# An antibody Fv against a DUF2783 domain-containing protein

A histidine stood among aromatic and aliphatic side chains in the mostly helical site on the target, a DUF2783 domain-containing protein from Alphaproteobacteria. Every structure and binding outcome described here was computed, and none was measured.

Target sequence: MTNLNTRLLQAHAAGDTKSISALYEEAADAATDDDAAGFFLTHAYVHALEAGLPSVEQLRDRLIKMGRDVPQG

Starting Fv: VH: QVQLVQSGAEVKKPGSSVKVSCKASGGTFRYVLISWVRQAPGQGLEYLGEVLSISPITNYNKKFKGRVTITADKSTSTAYMELSSLRSEDTAVYYCARFDILDFNGLRELDYWGQGTMVTVSS VL: DVVMTQSPLSLPVTLGQPASISCRSSQSLLGLLDLNGLNWFQQRPGQSPRRLIYKASNRSSGVPDRFSGSGSGTDFTLKISRVEAEDVGVYYCMQGLHTPPTFGQGTKLEIK

Here is the predicted structure of the unmutated complex.
Amino acid sequence: MTNLNTRLLQAHAAGDTKSISALYEEAADAATDDDAAGFFLTHAYVHALEAGLPSVEQLRDRLIKMGRDVPQG
Amino acid sequence: QVQLVQSGAEVKKPGSSVKVSCKASGGTFRYVLISWVRQAPGQGLEYLGEVLSISPITNYNKKFKGRVTITADKSTSTAYMELSSLRSEDTAVYYCARFDILDFNGLRELDYWGQGTMVTVSS
Amino acid sequence: DVVMTQSPLSLPVTLGQPASISCRSSQSLLGLLDLNGLNWFQQRPGQSPRRLIYKASNRSSGVPDRFSGSGSGTDFTLKISRVEAEDVGVYYCMQGLHTPPTFGQGTKLEIK
């Protein structure tokens, strides 16, 4: 956690939105609570949307699996 | 200037449902979490749940398990909270509040609030 | 759920005098980015809550500088350097780090 927090601080300071999204996904993977994981994944997803990253669809799929988003019809 | 305008007061019978709307104007509705918080008369504040404005990503307080449904309609910049199986203990002012998720943080901060909607549950 | 405990619950203050409100959490609010997920809200009589302070110490836009927040981890304080008549109302702390977010019981500030 300390290493992840340092990297996230650095990415935020640099305005590195690609790294911010990836680091929030990493935080979600490390979370021990489903609600915390879901909240961190939502952050990863929104940052990926804002930056136009290819990971958007994968992040959305993870959120759907958690029951936090619905499949596009 | 951000505004959240809620639907009007409601009087309901026990066992029924209520649906409260929250329309956002001024500022962005793009990456916003809309949260619902209630306040019973003379009591403190209690979180019900939230929805992401651009996608139906939701999060609920487990205390309201199965009774609350929160939705958003991005085409009208409106969020909705529906509470079912109403009890007299659900009598409260229901607030919507928002938070821009791109702000720094992994934290909920509720920077703007609606005017509140009084829901009275009585027989 | 994280329990937020405020003290005092009732705070009569003479106009122009300082006021201080304590908020204690049952778990640390120091989150990712070394940010404390502690917020302070003011609810004036008959109005919606208004955010005063976020991340423990940052004033929201339009909040007078006589309001200040401090603290870290589990212990937090809201201070008003000189209470004015418009400061009457109920003050709530809220933690936004843990899910669900939870509020303190509120502190009613009155002019005596």

Binder residues are marked VH or VL and numbered sequentially along each chain; unmarked residues belong to the target. At the start, the VH loops covered the stretch from Phe39 to Glu50, including that histidine, His43, while CDR-L1 reached the helix bearing Asn5, Leu8, Leu9 and His12.

(1) VL Asp34Gly removed a CDR-L1 side chain that hydrogen-bonded to Asn5. Compared with the starting design, it produced equivalent predicted binding and was not kept. Glycine only grazed Asn5, suggesting that the bond had been worth little, as is common where water can substitute.

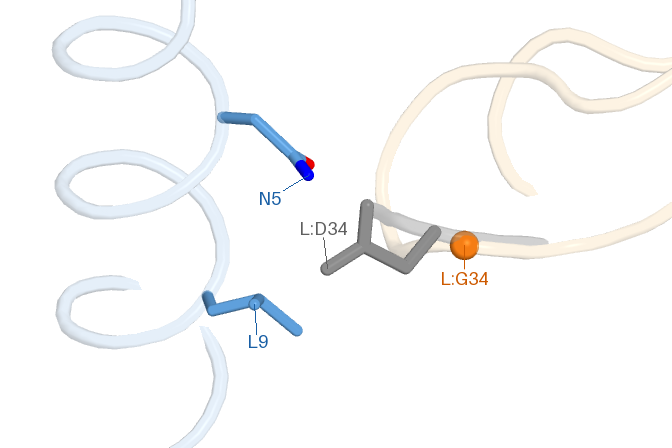
VL Asp34Gly, with the old side chain in gray, the new residue in orange, and target Asn5 and Leu9 in blue. Throughout, dashed lines are the polar contacts of just the one model drawn; the text goes by what most predictions agree on, which may be fewer bonds.

(2) VH Pro56Arg replaced a CDR-H2 proline that had no lasting contact with the target. Predicted affinity was neither gained nor lost, and proline stayed. Arginine found no stable partner either, so its charge probably went unused.

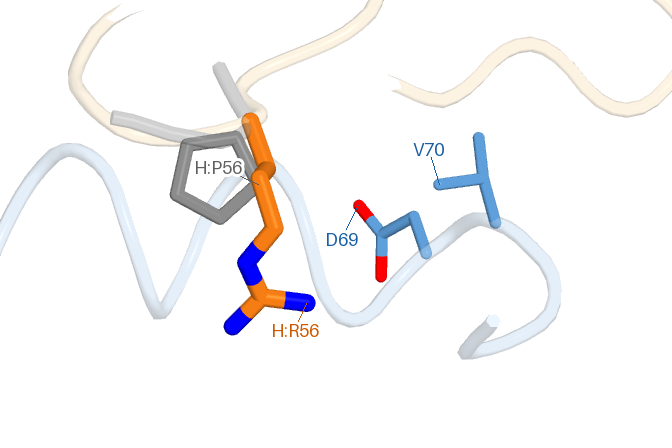
VH Pro56Arg beside target Asp69 and Val70.

(3) VH Arg108Trp exchanged a CDR-H3 arginine that lay against Phe39. With tryptophan present, modelled binding appeared unaffected, and the change was set aside. Tryptophan also rested on Phe39, and VH Ser55 picked up Tyr45. Covering the phenylalanine ring may have mattered more than carrying a charge.

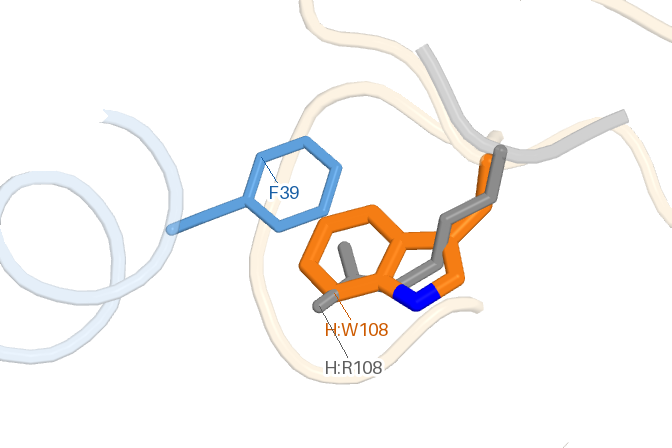
VH Arg108Trp with target Phe39.

(4) VH Ser55Tyr enlarged a CDR-H2 residue that only brushed Tyr45 and Arg60. The change left predicted binding as it was and was not adopted. Tyrosine packed against both residues, and VH Pro56 formed a backbone-to-backbone hydrogen bond with Val70. The contacts did not explain why these additions brought no benefit.

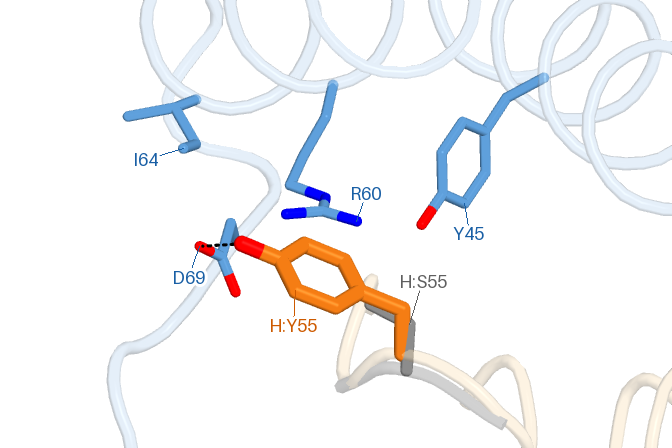
VH Ser55Tyr among target Tyr45, Arg60, Ile64 and Asp69.

(5) VH Pro56His and VL Asp34Gly together replaced the unengaged proline and the aspartate bonded to Asn5. Against the starting design, still the best so far, the pair gave equivalent computed binding, and neither was kept. Histidine scarcely reached Asp69 and glycine scarcely reached Asn5, consistent with the tolerance already seen at both positions.

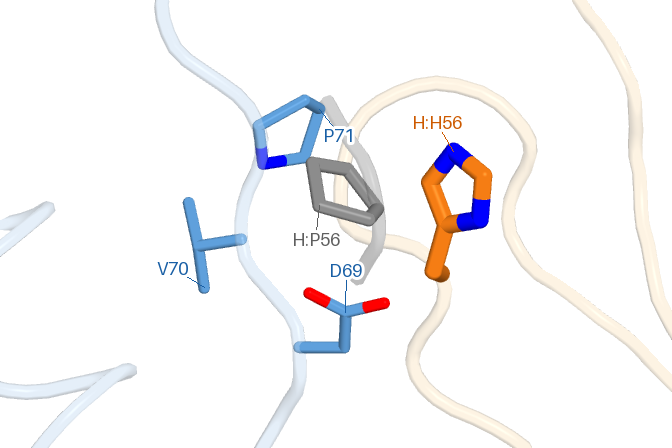
VH Pro56His near target Asp69, Val70 and Pro71.

(6) VH Tyr31His came with VL Thr99Phe. The CDR-H1 tyrosine had touched Val46, Leu49 and Glu50, hydrogen-bonding to the last, and the CDR-L3 threonine had rested on Asp35. Predicted affinity was gained, making this the best design so far. Histidine kept only the packing on Val46 and Glu50, while phenylalanine lay against Asp35. VH Asn59 gained a hydrogen bond to Asp35, although VH Ile57 left Tyr45 and VL Leu33 left His12. A better fit around Asp35 may have helped, but neither change was tested alone.

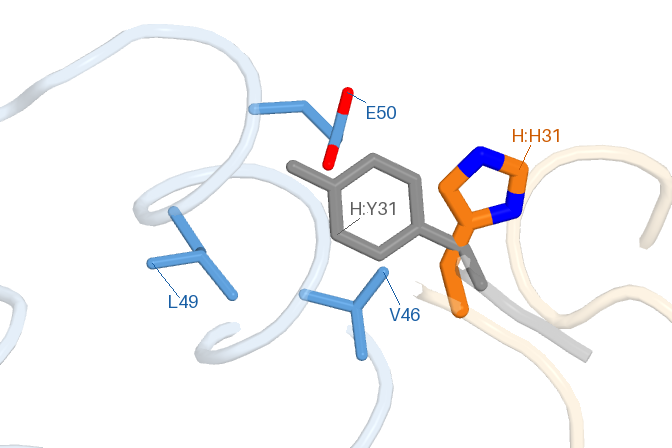
VH Tyr31His with target Val46, Leu49 and Glu50.

(7) VH Ile101Pro altered a CDR-H3 residue nestled among Phe39, Thr42, His43 and Val46. In its presence, modelled binding appeared diminished, so isoleucine stayed. Proline held only His43 and Val46, and the binder shifted, gaining CDR-H2 contacts with Tyr45 and Arg60 but losing those with Thr42 and Asp35. The compact proline ring probably filled less space and constrained the loop.

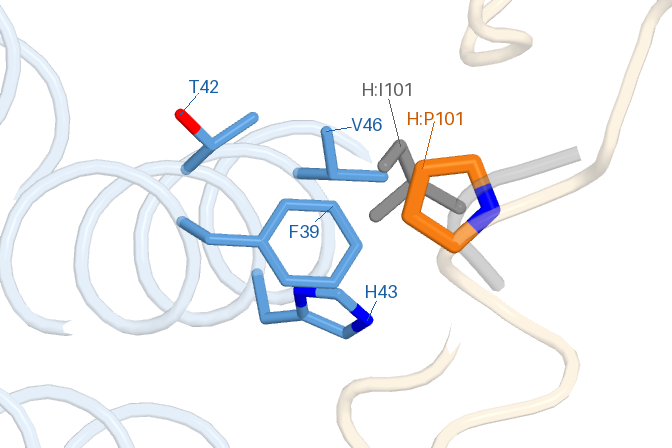
VH Ile101Pro with target Phe39, Thr42, His43 and Val46.

(8) VH Ile54Met swapped a CDR-H2 side chain that leaned on Leu49. This left predicted binding unchanged and was not carried forward. Methionine reached Val46 as well as Leu49, while VH Ile57 and VH Thr58 engaged Arg68. Either hydrophobic side chain seemed adequate here.

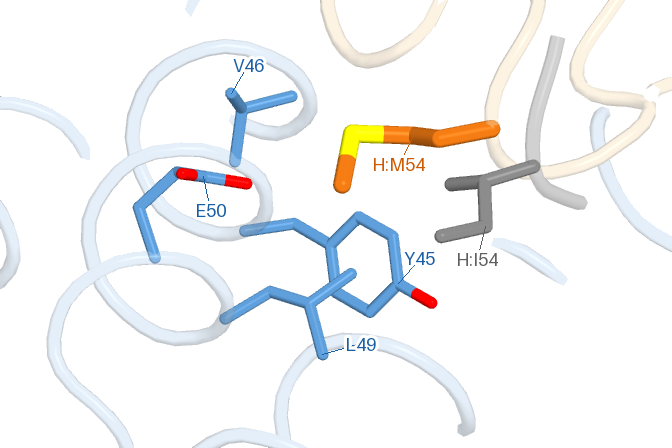
VH Ile54Met beside target Tyr45, Val46, Leu49 and Glu50.

(9) VH Leu52Pro replaced the CDR-H2 leucine spanning Thr42, Tyr45 and Val46. Compared with the best design so far, it produced looser predicted binding and was dropped. Proline retained only Thr42. Neighbouring VH residues found Thr42 and Leu63, but VH Asn59 lost its bond to Asp35 and VH Ile101 left Thr42. Losing leucine's hydrophobic cover over Tyr45 and Val46 was a likely cost.

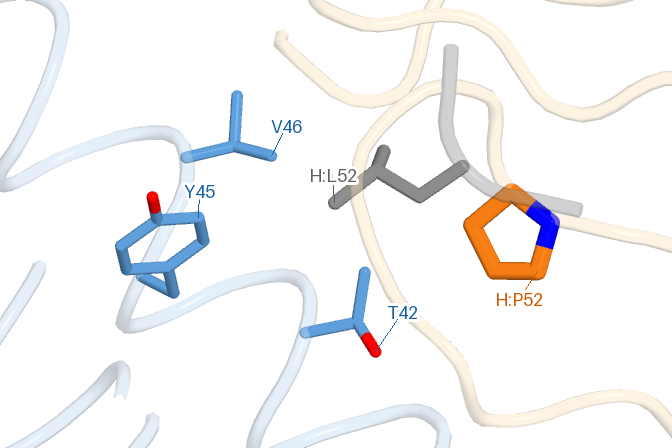
VH Leu52Pro with target Thr42, Tyr45 and Val46.

(10) VH Arg108Gly removed the side chain lying against Phe39. As a result, computed affinity fell, and arginine was retained. Glycine made no persistent contact and the binder shifted, adding contacts with Tyr45 and Arg68 while giving up others with Asp35, Thr42 and Val46. A large side chain on Phe39 may have helped set the binder's orientation.

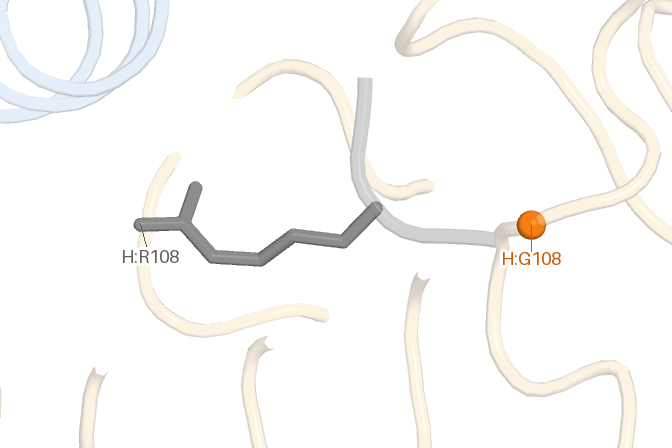
VH Arg108Gly, with the old binder laid onto the new pose and no target residue near enough to draw.

(11) VH Gly106Ala and VH Arg108Ser changed CDR-H3 together. The glycine had been skimming Tyr24, Phe39, Phe40 and His43, and the arginine lay on Phe39. With both changes, modelled binding appeared diminished, and neither was kept. Neither new residue held a contact, and the binder moved, gaining contacts at Tyr45 and His12 but shedding some at Thr42 and Asp35. Uncovering Phe39 could account for this, though alanine's share could not be separated.

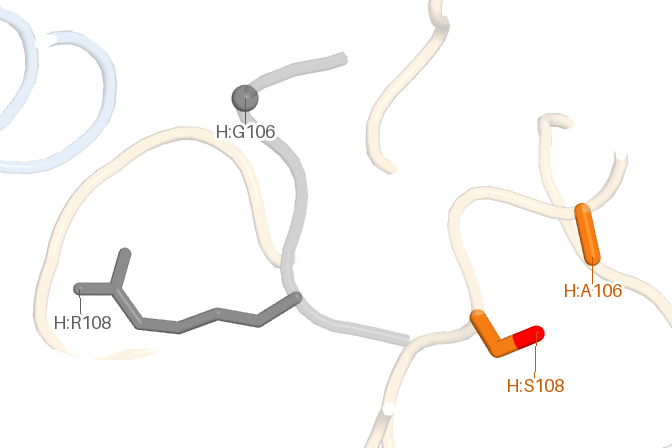
VH Gly106Ala and VH Arg108Ser, with the old binder laid onto the new pose and no target residue within drawing range.

(12) VL Leu33Met changed a CDR-L1 residue that touched Asn5, Leu8 and Leu9 and hydrogen-bonded to Asn5 through its backbone. The change strengthened predicted binding, giving a new best design so far. Methionine preserved those contacts and added His12. Elsewhere, VH Ile57 gained Tyr45 and Arg68, while VH Leu52 and VH Ile101 left Thr42. The longer, flexible side chain probably followed the helix surface more closely.

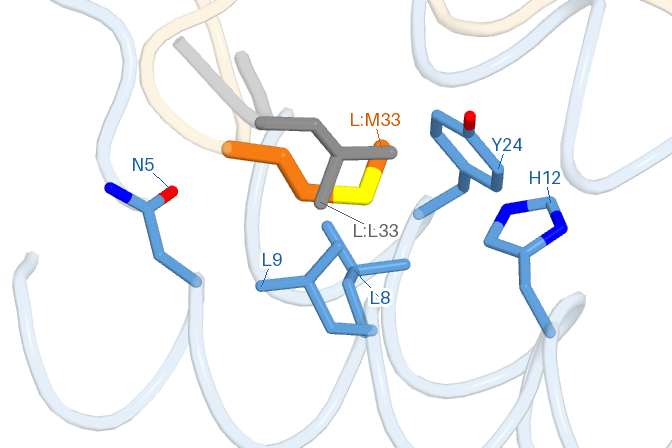
VL Leu33Met among target Asn5, Leu8, Leu9, His12 and Tyr24.

(13) VH Arg108Ser, now alone, shortened the side chain resting on Phe39. Relative to the best design so far, it produced far looser predicted binding and was rejected. Serine hardly reached Phe39, and VH Phe99 also lost its contact with that ring. Together with the tryptophan and glycine variants, this pointed to a need for bulk at VH position 108.

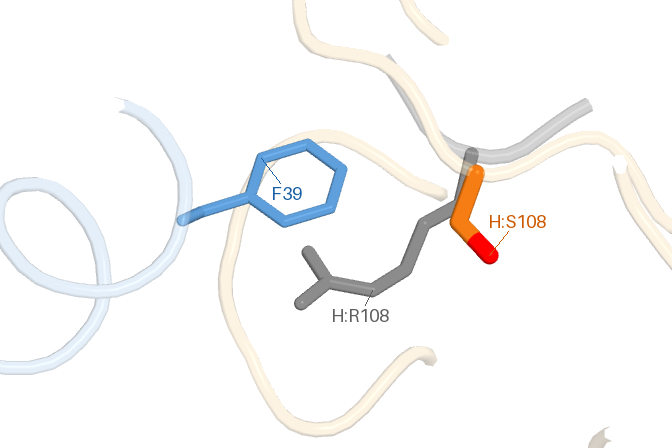
VH Arg108Ser with target Phe39.

(14) VL Met33Asp put a charge in place of the methionine lying along Asn5, Leu8, Leu9 and His12. Predicted affinity dropped as a result, so methionine stayed. Aspartate kept the backbone hydrogen bond and still touched Asn5 and Leu9, but lost Leu8 and His12. A short carboxylate, costly to strip of water, probably suited this leucine patch poorly.

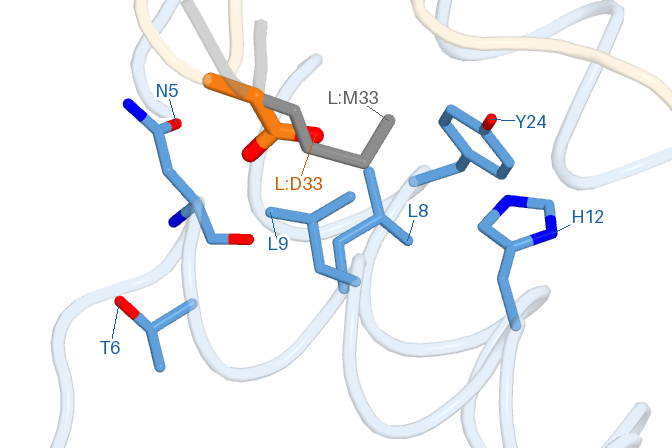
VL Met33Asp among target Asn5, Thr6, Leu8, Leu9, His12 and Tyr24.

(15) VH Leu102Asn replaced a CDR-H3 leucine packed against Val46, His47 and Glu50. With asparagine there, computed binding appeared diminished, and leucine was kept. All three contacts became marginal, although VH Leu52 regained Thr42. Because the two side chains are of broadly similar size, lost hydrophobic surface was the likely cause.

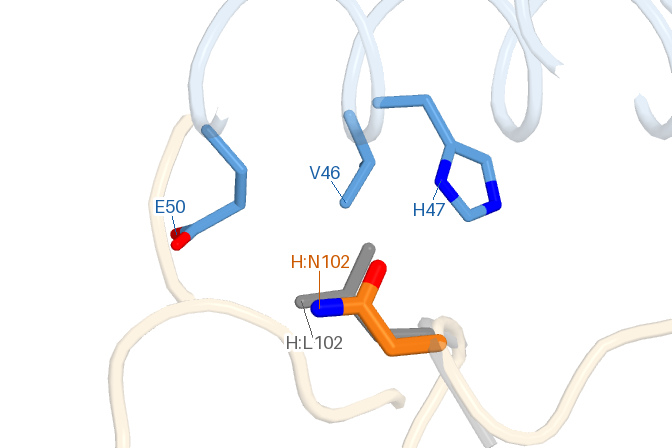
VH Leu102Asn with target Val46, His47 and Glu50.

(16) VH Phe104Ser removed a CDR-H3 ring that only grazed Tyr24 and His43. The change greatly strengthened predicted binding, and the variant became the best design so far. Serine hydrogen-bonded to His43, VH Leu52 regained Thr42, and VH Pro56 met Val70. A small hydroxyl group apparently suited the histidine better than a loosely placed ring, whose removal may also have let the loops settle.

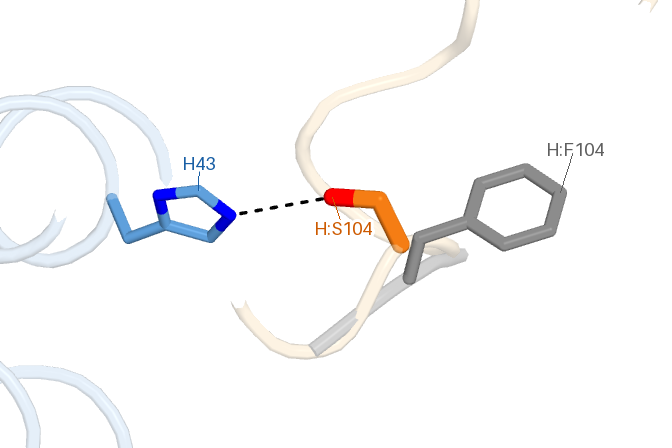
VH Phe104Ser with target His43.

(17) VH Asn105Leu altered the next residue, which lightly touched His12, Tyr24 and His43. Compared with the best design so far, it produced equivalent predicted binding and was not kept. Leucine settled against His12, but that contact seemed to add little.

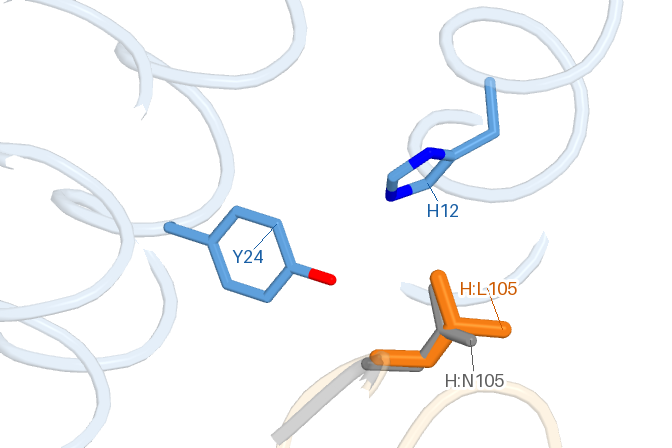
VH Asn105Leu beside target His12 and Tyr24.

(18) VH Asn105Gln lengthened the same lightly engaged amide by one carbon. Computed affinity was neither gained nor lost, and asparagine remained. Glutamine made the same glancing contacts with His12, Tyr24 and His43, suggesting a tolerant position.

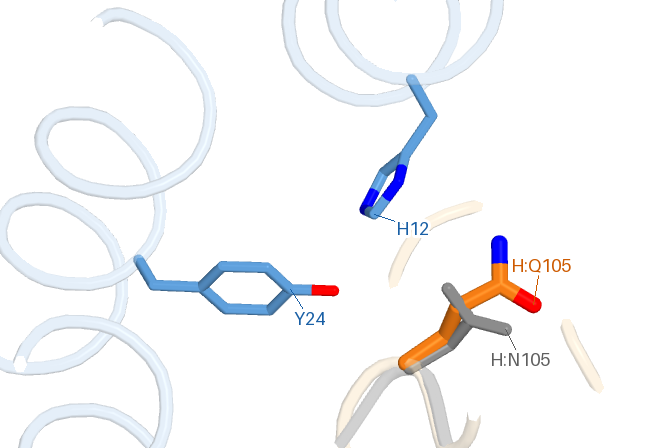
VH Asn105Gln beside target His12 and Tyr24.

The best design overall was variant 16, which carried VH Tyr31His, VH Phe104Ser, VL Leu33Met and VL Thr99Phe. It was predicted to bind far better than the start, and its interface was modelled with confidence.

Final Fv: VH: QVQLVQSGAEVKKPGSSVKVSCKASGGTFRHVLISWVRQAPGQGLEYLGEVLSISPITNYNKKFKGRVTITADKSTSTAYMELSSLRSEDTAVYYCARFDILDSNGLRELDYWGQGTMVTVSS VL: DVVMTQSPLSLPVTLGQPASISCRSSQSLLGLMDLNGLNWFQQRPGQSPRRLIYKASNRSSGVPDRFSGSGSGTDFTLKISRVEAEDVGVYYCMQGLHFPPTFGQGTKLEIK

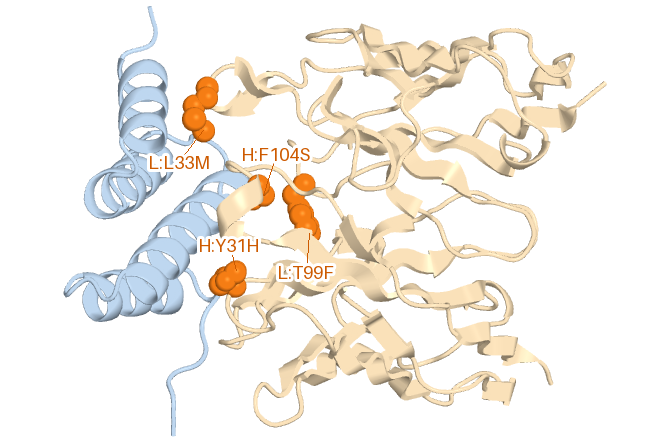
The whole final complex, with the target in pale blue, the binder in pale orange and the side chains that differ from the start as orange spheres.

The predictions favored a binder that covered the target's hydrophobic helical surface while offering His43 polar partners. VH Leu52, VH Ile101 and VH Leu102 supplied aliphatic packing around Val46. VH position 108 called for a large side chain against Phe39, with arginine and tryptophan serving about equally. His43 was best met by a small hydrogen-bonding residue, VH Ser104, alongside the backbone of VH Gly106. At VL position 33, a long, flexible hydrophobic side chain was preferred along Leu8, Leu9 and His12. VH His31 and VL Phe99 were favored as a pair, their separate contributions unknown.

The predictions disfavored proline at VH 52 or 101, small residues at VH 108, asparagine at VH 102, phenylalanine at VH 104 and aspartate at VL 33. The changes tried at VH 54, 55, 56 and 105 and at VL 34 made little difference to expected binding, even when they added contacts.